# Design review: a minibinder for a Helicobacter SAM-dependent methyltransferase

The target is a SAM-dependent methyltransferase from Helicobacter, or possibly one domain of it.

Target sequence: MLPYYLTNPKCTGAVCSSSKYLAEVITENIGIEQACNIVEIGPGMGAFTKVILRKKPDLGQFFVVEINTKIANRLHKKFPHLDIALGSAEFLQTMMQERQMPFVDVIVSGIPWAFLNQALQQRILENIHNYLRMSGIFATFAYILPSAGAKRFRKRIYSKEMFSEIKKSAIVWNNIPPAFVYYCKK

Starting binder sequence: GEEERRAIERILALSRRVVAGEASEDDLAELRRRLVRFFEQGNFAAFPALQQNFSGDEGVHIFKRLWG

Predicted starting complex, target first:
């Protein structure tokens, strides 16, 4: 069975009104407007992508990482000039090398981390940590539902040497299910 | 499949009890467990029905009652 975030565009894109509220929260005050290098992981149908494109500088380099070919094709139709790296965020280093991008200033994630298996969660987070610049921001949402996967993800981002600071947004109750954002500073 | 449909129907029934002000503490505990299990399974077919049921002011009320 494919992981939840890889196969469910309706959970990220089909409920546009609730996704747009989360999109404003996740992109707020994370430095997009001053970023040279931006990556979005798991864009789904592009609710966050739309806001990132609106906020980024004209010269800012931005690409998205999407593993699902069907979703990537829909994104391309919606955003014809969007740079889409088709594949797993496990290979973030290669995708960045192909783009001559040595580090990332801002990483935004639309991945519901709680639903990834332990090994995949670990590998992607290590890549995020390794390629985020010092003082760079990793912003991702979490659902309010408690689960073993959610506990595991929280433990990983709060572990020593991962991030110098972690902040949480207020709960976006009108998201379905309700969610909040972790803002993780390297 | 049929098992997922039955699980969704039970979630919807418990949700109606919450909206009506008729949910017991046992009902709330059951609804919490069923929602968590359902999300952990990552089922596409279930999400549109749940999204419709949990949208709007009633949805916010239910979630606040469960995890507020």
């Amino acid at each position: 069975m494919l992981p939840y975030y890889l196969t469910n565009p309706k959970c990220t894109g089909a409920v546009c009104s609730s996704s747009k509220y989360l999109a404003e929260v996740i992109t707020e005050n994370i430095g997009i407007e001053q970023a040279c290098n931006i990556v979005e992981i798991g864009p789904g149908m592009g609710a966050f992508t739309k806001v990132i494109l609106r906020k980024k500088p004209d010269l800012g380099q931005f690409f998205v990482v999407e593993i699902n070919t069907k979703i990537a094709n829909r994104l391309h139709k919606k955003f014809p000039h969007l740079d889409i790296a088709l594949g797993s965020a496990e290979f973030l280093q290669t995708m960045m090398q192909e783009r001559q991008m040595p580090f990332v200033d801002v990483i935004v994630s639309g991945i519901p981390w709680a639903f990834l298996n332990q090994a995949l969660q670990q590998r992607i987070l290590e890549n995020i940590h390794n390629y985020l610049r010092m003082s760079g921001i990793f912003a991702t949402f979490a659902y309010i539902l408690p689960s073993a996967g959610a506990k595991r993800f929280r433990k990983r981002i709060y572990s020593k040497e991962m991030f110098s600071e972690i902040k949480k947004s207020a709960i976006v109750w009108n998201n379905i299910p309700p969610a909040f954002v972790y803002y993780c500073k390297k | 499949g049929e098992e997922e449909r039955r699980a969704i129907e039970r979630i919807l029934a418990l949700s109606r009890r919450v909206v009506a002000g008729e949910a017991s503490e046992d009902d709330l505990a059951e609804l919490r467990r069923r929602l968590v299990r359902f999300f952990e399974q990552g089922n596409f077919a279930a999400f549109p029905a749940l999204q419709q049921n949990f949208s709007g002011d009633e949805g916010v009320h239910i979630f606040k009652r469960l995890w507020g």

Every structure here is a prediction, and every change in binding is a computational model's judgement of those structures, with nothing measured.

## Trial 1: E to P at position 40 and F to M at position 44

With E to P at position 40 and F to M at position 44, the binder is predicted to bind better than the starting design. In helix 3, F44 has no consistent contact with the target, whereas M44 lies against the target's F115, Y143 and P177. In helix 2, E40 rests on the target's S147, which P40 only grazes. The binder also shifts: its F47 now meets the target's L145, I176 and P177, while its F39 leaves P177.

A flexible methionine may fit among these rings more easily than a rigid phenylalanine, although this trial cannot divide the credit between the mutations. Both carry forward, and the variant becomes the incumbent, the design that the next trial starts from and is compared with.

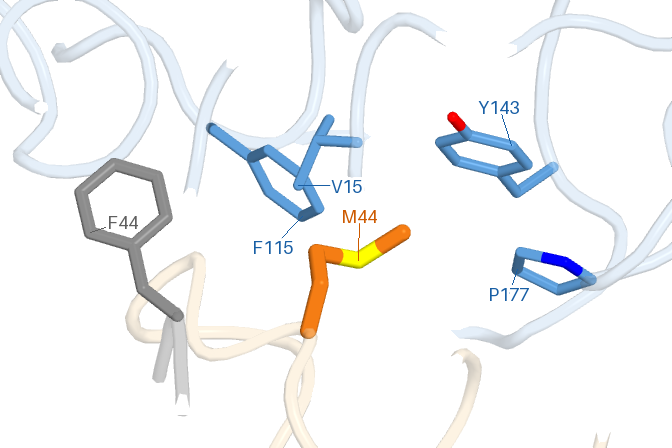
F to M at position 44, with the old binder laid onto the new pose, the old side chain in gray, the new one in orange, and target residues V15, F115, Y143 and P177 in blue. Each close-up shows one of several predicted models, with close polar atoms joined by dashes; the discussion ignores those that don't recur across predictions.

## Trial 2: L to W at position 35 and V to F at position 36

Combining L to W at position 35 with V to F at position 36 is expected to give a far weaker binder. In the incumbent's helix 2, L35 brushes the target's L145 and V36 sits against its P146. The variant cannot be placed reliably on the target, so its contacts are unknown. Adjacent large aromatics may be too bulky beside this target loop, or may disturb the binder's own fold. Neither mutation is kept.

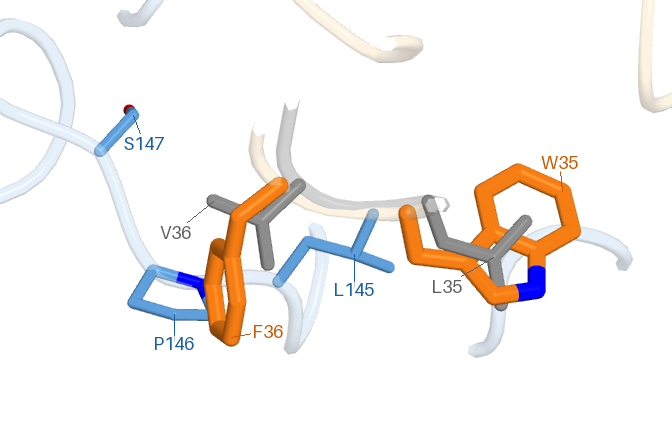
L to W at position 35 and V to F at position 36, with the variant laid onto the incumbent's pose beside target residues L145, P146 and S147.

## Trial 3: F to L at position 47

The mutation F to L at position 47 is predicted to be strongly deleterious. The incumbent's F47 reaches from helix 3 to L145 on one target loop and to I176 and P177 on another. With leucine, the model finds no dependable arrangement of the complex. Since leucine is also hydrophobic, the loss suggests that the ring's size or flat shape matters for bridging the loops. F47 stays.

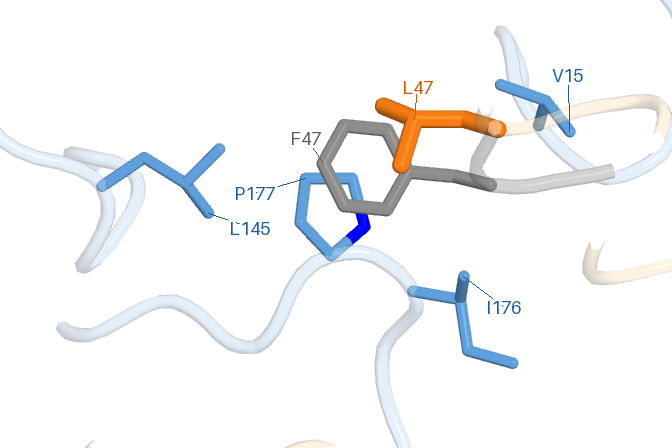
F to L at position 47, with target residues V15, L145, I176 and P177.

## Trial 4: Q to Y at position 51

After Q to Y at position 51, the design is predicted to bind worse. Glutamine and tyrosine both lean on the target's I176 from helix 3, so the contacts do not explain the difference. A slimmer, more flexible polar side chain may simply be easier to accommodate here. The incumbent keeps Q51.

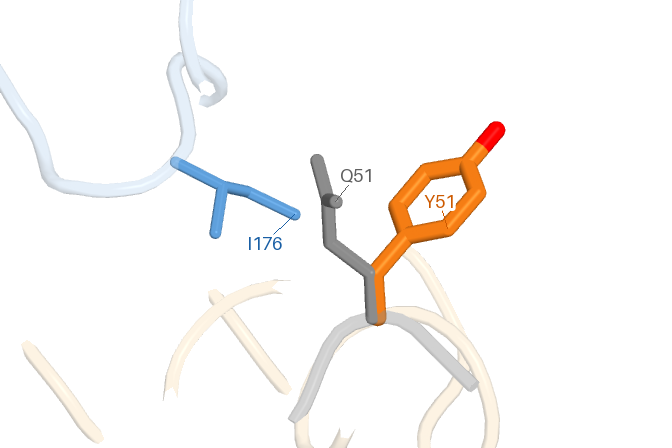
Q to Y at position 51, beside the target's I176.

## Trial 5: G to A at position 59

Changing G to A at position 59 is predicted to be beneficial. The glycine in helix 4 makes no lasting contact with the target, while alanine reaches the target's I176, which the binder's F47 and Q51 already touch. The added methyl group probably fills a small gap beside this hydrophobic residue. Alanine also favors helices more than glycine does and may steady helix 4. A59 joins the incumbent.

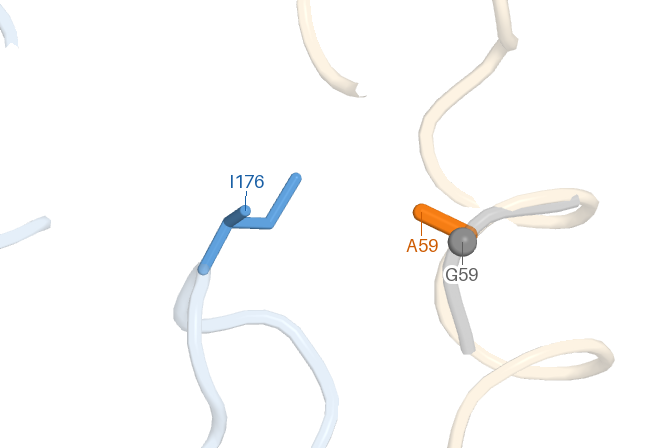
G to A at position 59, beside the target's I176.

## Trial 6: V to W at position 60 and W to L at position 67

The variant carrying V to W at position 60 and W to L at position 67 is predicted to bind far worse. In the incumbent's helix 4, V60 touches the target's W173 and N174, and W67 covers the target's I144, L145 and P146. The variant's placement is too uncertain to interpret. Crowding at position 60 and lost nonpolar surface at position 67 are both plausible causes, and the pair does not distinguish them. Both mutations are dropped.

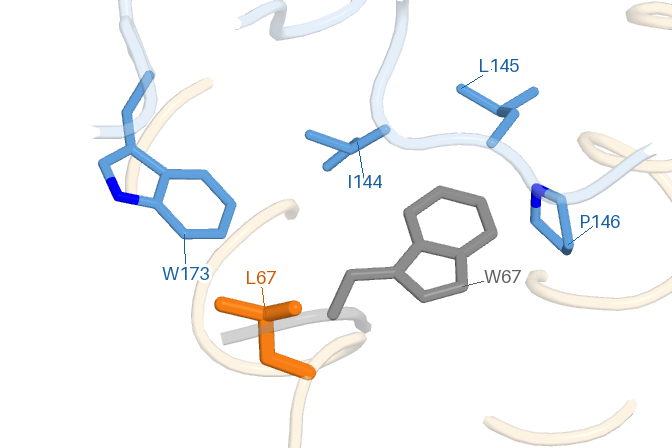
W to L at position 67, with the variant laid onto the incumbent's pose near target residues I144, L145, P146 and W173.

## Trial 7: P to E at position 40

Mutating P to E at position 40, a return to the starting residue, is expected to make a stronger binder. The incumbent's P40 rests against the target's S147. Glutamate keeps that contact and adds a hydrogen bond to the backbone of the target's A148, which a proline side chain cannot form. Nearby, the binder's F39 gains contact with the target's A114.

The hydrogen bond is a reasonable explanation for the gain. The result also suggests that methionine, rather than proline, drove the improvement in trial 1. The incumbent now has E40 alongside M44 and A59.

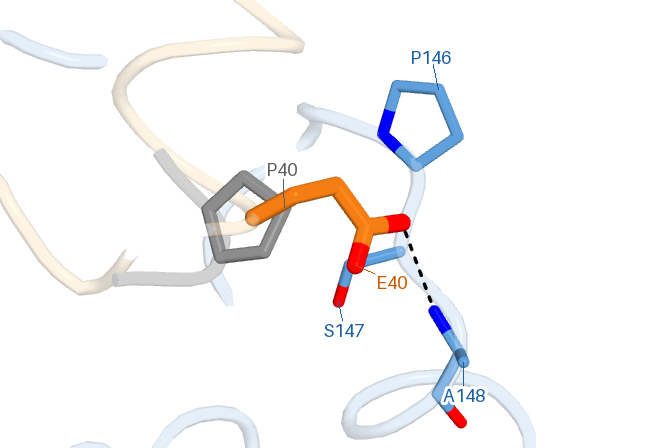
P to E at position 40, with target residues P146, S147 and A148.

## Trial 8: R to E at position 37

Swapping R to E at position 37 is predicted to be neutral. Neither residue engages the target consistently from this spot in helix 2, which probably explains why even a charge reversal makes little difference. The incumbent retains R37.

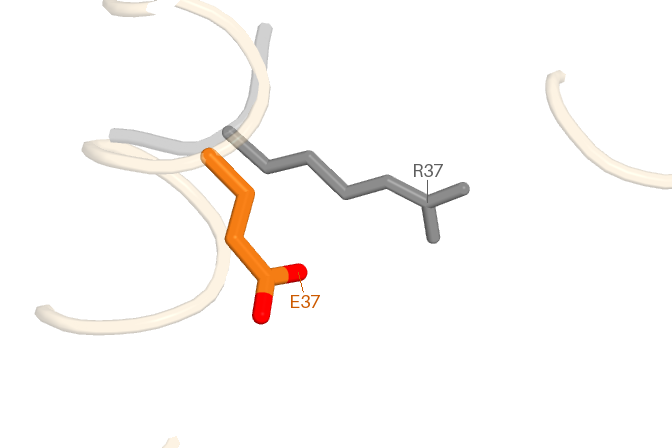
R to E at position 37, with no target residue close enough to be drawn.

## Trial 9: I to V at position 62

With I to V at position 62, the design is predicted to bind about as well as the incumbent. Although its helix 4 neighbor F63 is at the interface, neither isoleucine nor valine makes a stable target contact here. The binder appears to tolerate the slightly smaller side chain, but the mutation is not carried forward.

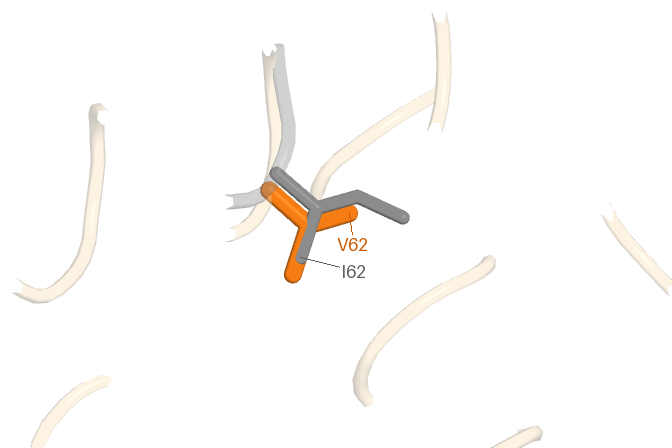
I to V at position 62, where no target residue lies near enough to appear.

## Trial 10: F to V at position 47

A weaker binder is expected from F to V at position 47. Valine keeps the contacts with the target's I176 and P177 and picks up its V15, but loses L145. This supports the idea that phenylalanine bridges the target loops in a way that a smaller aliphatic residue cannot. The contacts leave open why valine is less damaging than the leucine of trial 3. F47 remains in place.

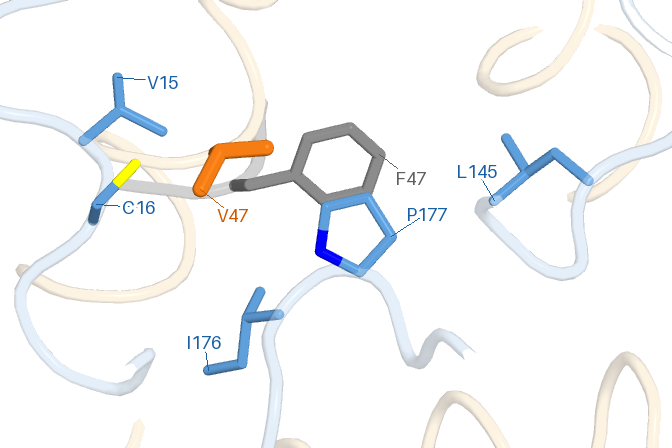
F to V at position 47, with target residues V15, C16, L145, I176 and P177.

## Trial 11: V to D at position 36

The mutation V to D at position 36 leaves predicted binding essentially unchanged. Aspartate sits against the target's P146 just as valine does. Elsewhere, the binder's F39 gains the target's P146, its V60 gains the target's N174, and its W67 trades the target's P146 for W173. Tolerance of a charge suggests that position 36 lies at a partly solvated edge of the interface. V36 stays in the incumbent.

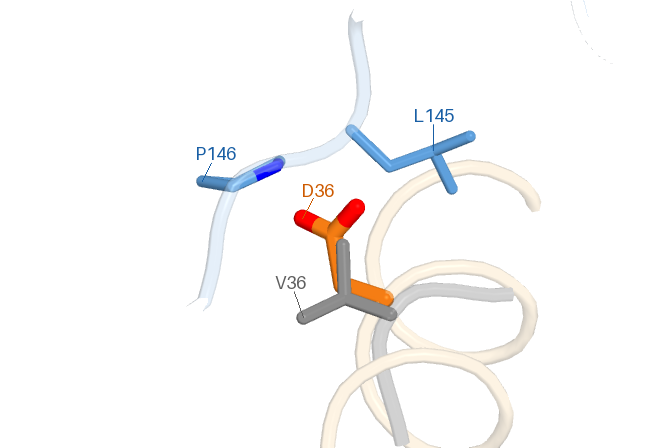
V to D at position 36, beside target residues L145 and P146.

## Trial 12: F to W at position 39 and E to N at position 40

Together, F to W at position 39 and E to N at position 40 are predicted to be deleterious. The incumbent's F39 nestles among the target's A114, F115, Y143, L145 and S147. Tryptophan gives up A114 and S147 and reaches the target's P177, while the binder's M44 loses both Y143 and P177. Asparagine still touches S147 but lacks the hydrogen bond to the target's A148.

The larger ring may displace M44, and the shorter asparagine may not reach the target backbone. Either could account for the decline, and neither mutation is adopted.

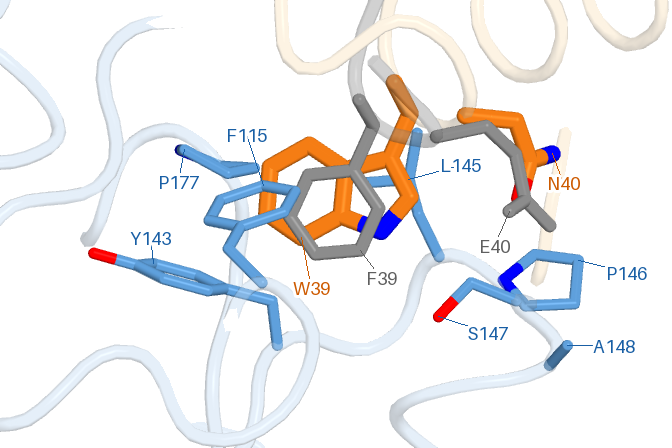
F to W at position 39 and E to N at position 40, with target residues including F115, Y143, L145, S147, A148 and P177.

## Trial 13: R to K at position 32 and A to P at position 46

Pairing R to K at position 32 with A to P at position 46 yields a design predicted to bind better. Neither position holds a regular target contact before or after. The changes appear elsewhere, as the binder's F39 adds the target's P146 and its W67 adds the target's W173.

The effect therefore seems indirect. Proline restricts the backbone and might adjust how helix 3 sits, but neither mutation is tested alone and the cause remains uncertain. Both enter the incumbent.

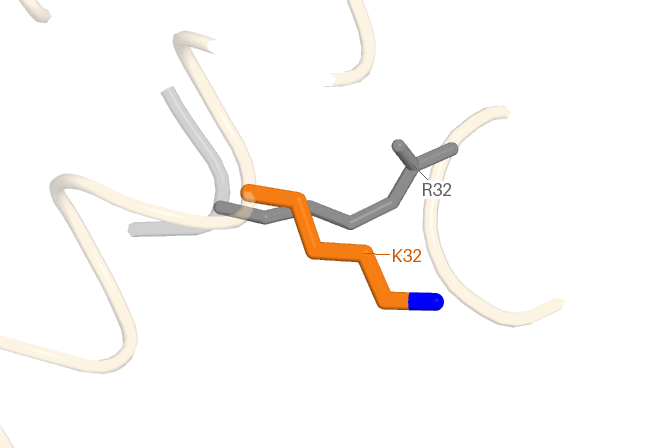
R to K at position 32, with no target residue within drawing distance.

## Trial 14: W to I at position 67

With W to I at position 67, the variant is expected to be a much weaker binder. The incumbent's W67 spans the target's I144, L145 and W173, while isoleucine reaches only I144. The broad indole ring seems necessary to connect these loops, which suggests that losing it also contributed to the outcome of trial 6. W67 is retained.

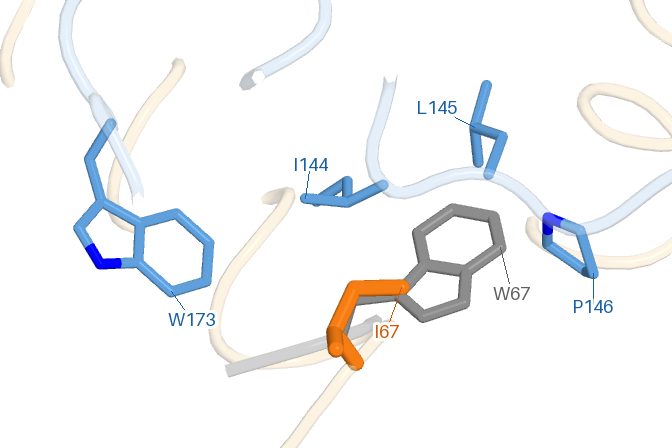
W to I at position 67, with target residues I144, L145, P146 and W173.

## Trial 15: L to I at position 35 and F to I at position 47

The combination of L to I at position 35 and F to I at position 47 is predicted to bind worse. I35 makes fuller contact with the target's L145 than leucine does, but I47 loses L145 while keeping the target's I176 and P177. The binder's F63 and W67 also come away from the target's W173. The pattern at position 47 resembles that of valine, making the missing ring a likely cause, though I35 may contribute. The incumbent stands.

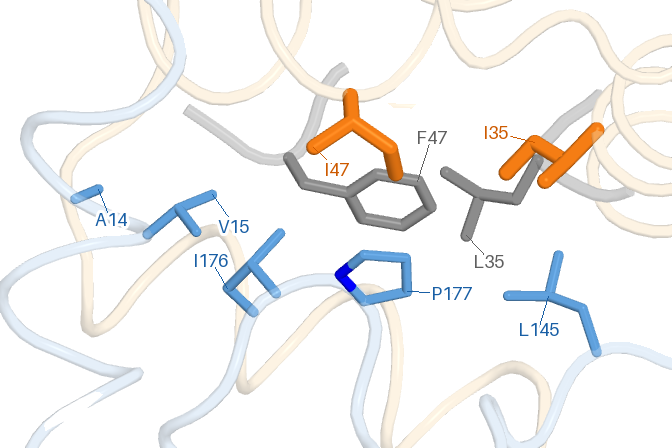
L to I at position 35 and F to I at position 47, with target residues A14, V15, L145, I176 and P177.

## The final design

The best design overall is the incumbent from trial 13, which is predicted to bind far better than the start and has a confidently modelled interface. It carries R to K at position 32, F to M at position 44, A to P at position 46 and G to A at position 59.

Final binder sequence: GEEERRAIERILALSRRVVAGEASEDDLAELKRRLVRFFEQGNMAPFPALQQNFSGDEAVHIFKRLWG

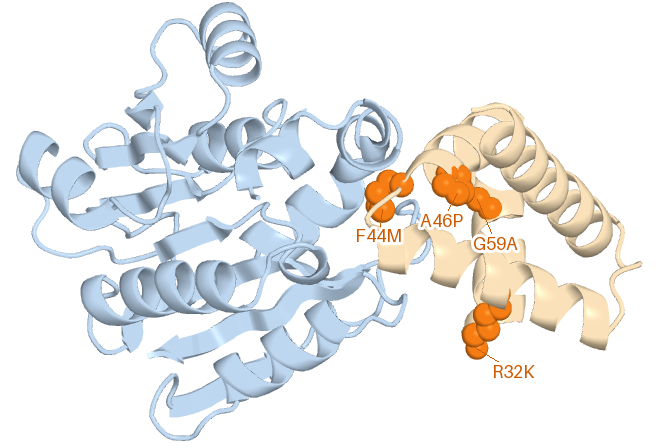
The whole final complex, with the target in pale blue, the binder in pale orange, and the side chains that differ from the start as orange spheres.

## What this target wants from a binder

The predictions favor a largely hydrophobic face that joins the target's loop at I144 to S147 with its loop at W173 to P178. The binder's F47 and W67 bridge these loops, and the evidence for large aromatics is clearest at those positions. Beside them, the binder's F39 and a flexible M44 cover the target's F115 and Y143, and a small A59 meets its I176. The binder's V60, F63 and K64 surround the target's W173, though none is varied alone.

Among polar residues, the models prefer glutamate to proline at position 40 and glutamine to tyrosine at position 51. In the final complex, Q51 forms a hydrogen bond with the target's S17, and E40 touches the target's S147 without the backbone bond seen earlier. K32 and P46 are favored as a pair, while positions 36, 37 and 62 tolerate the single mutations tried there.

Above all, the predictions argue against replacing F47 or W67 with smaller aliphatic residues. They also disfavor the variants with added aromatic bulk at binder positions 35, 36, 39 and 60, although that evidence comes only from paired mutations.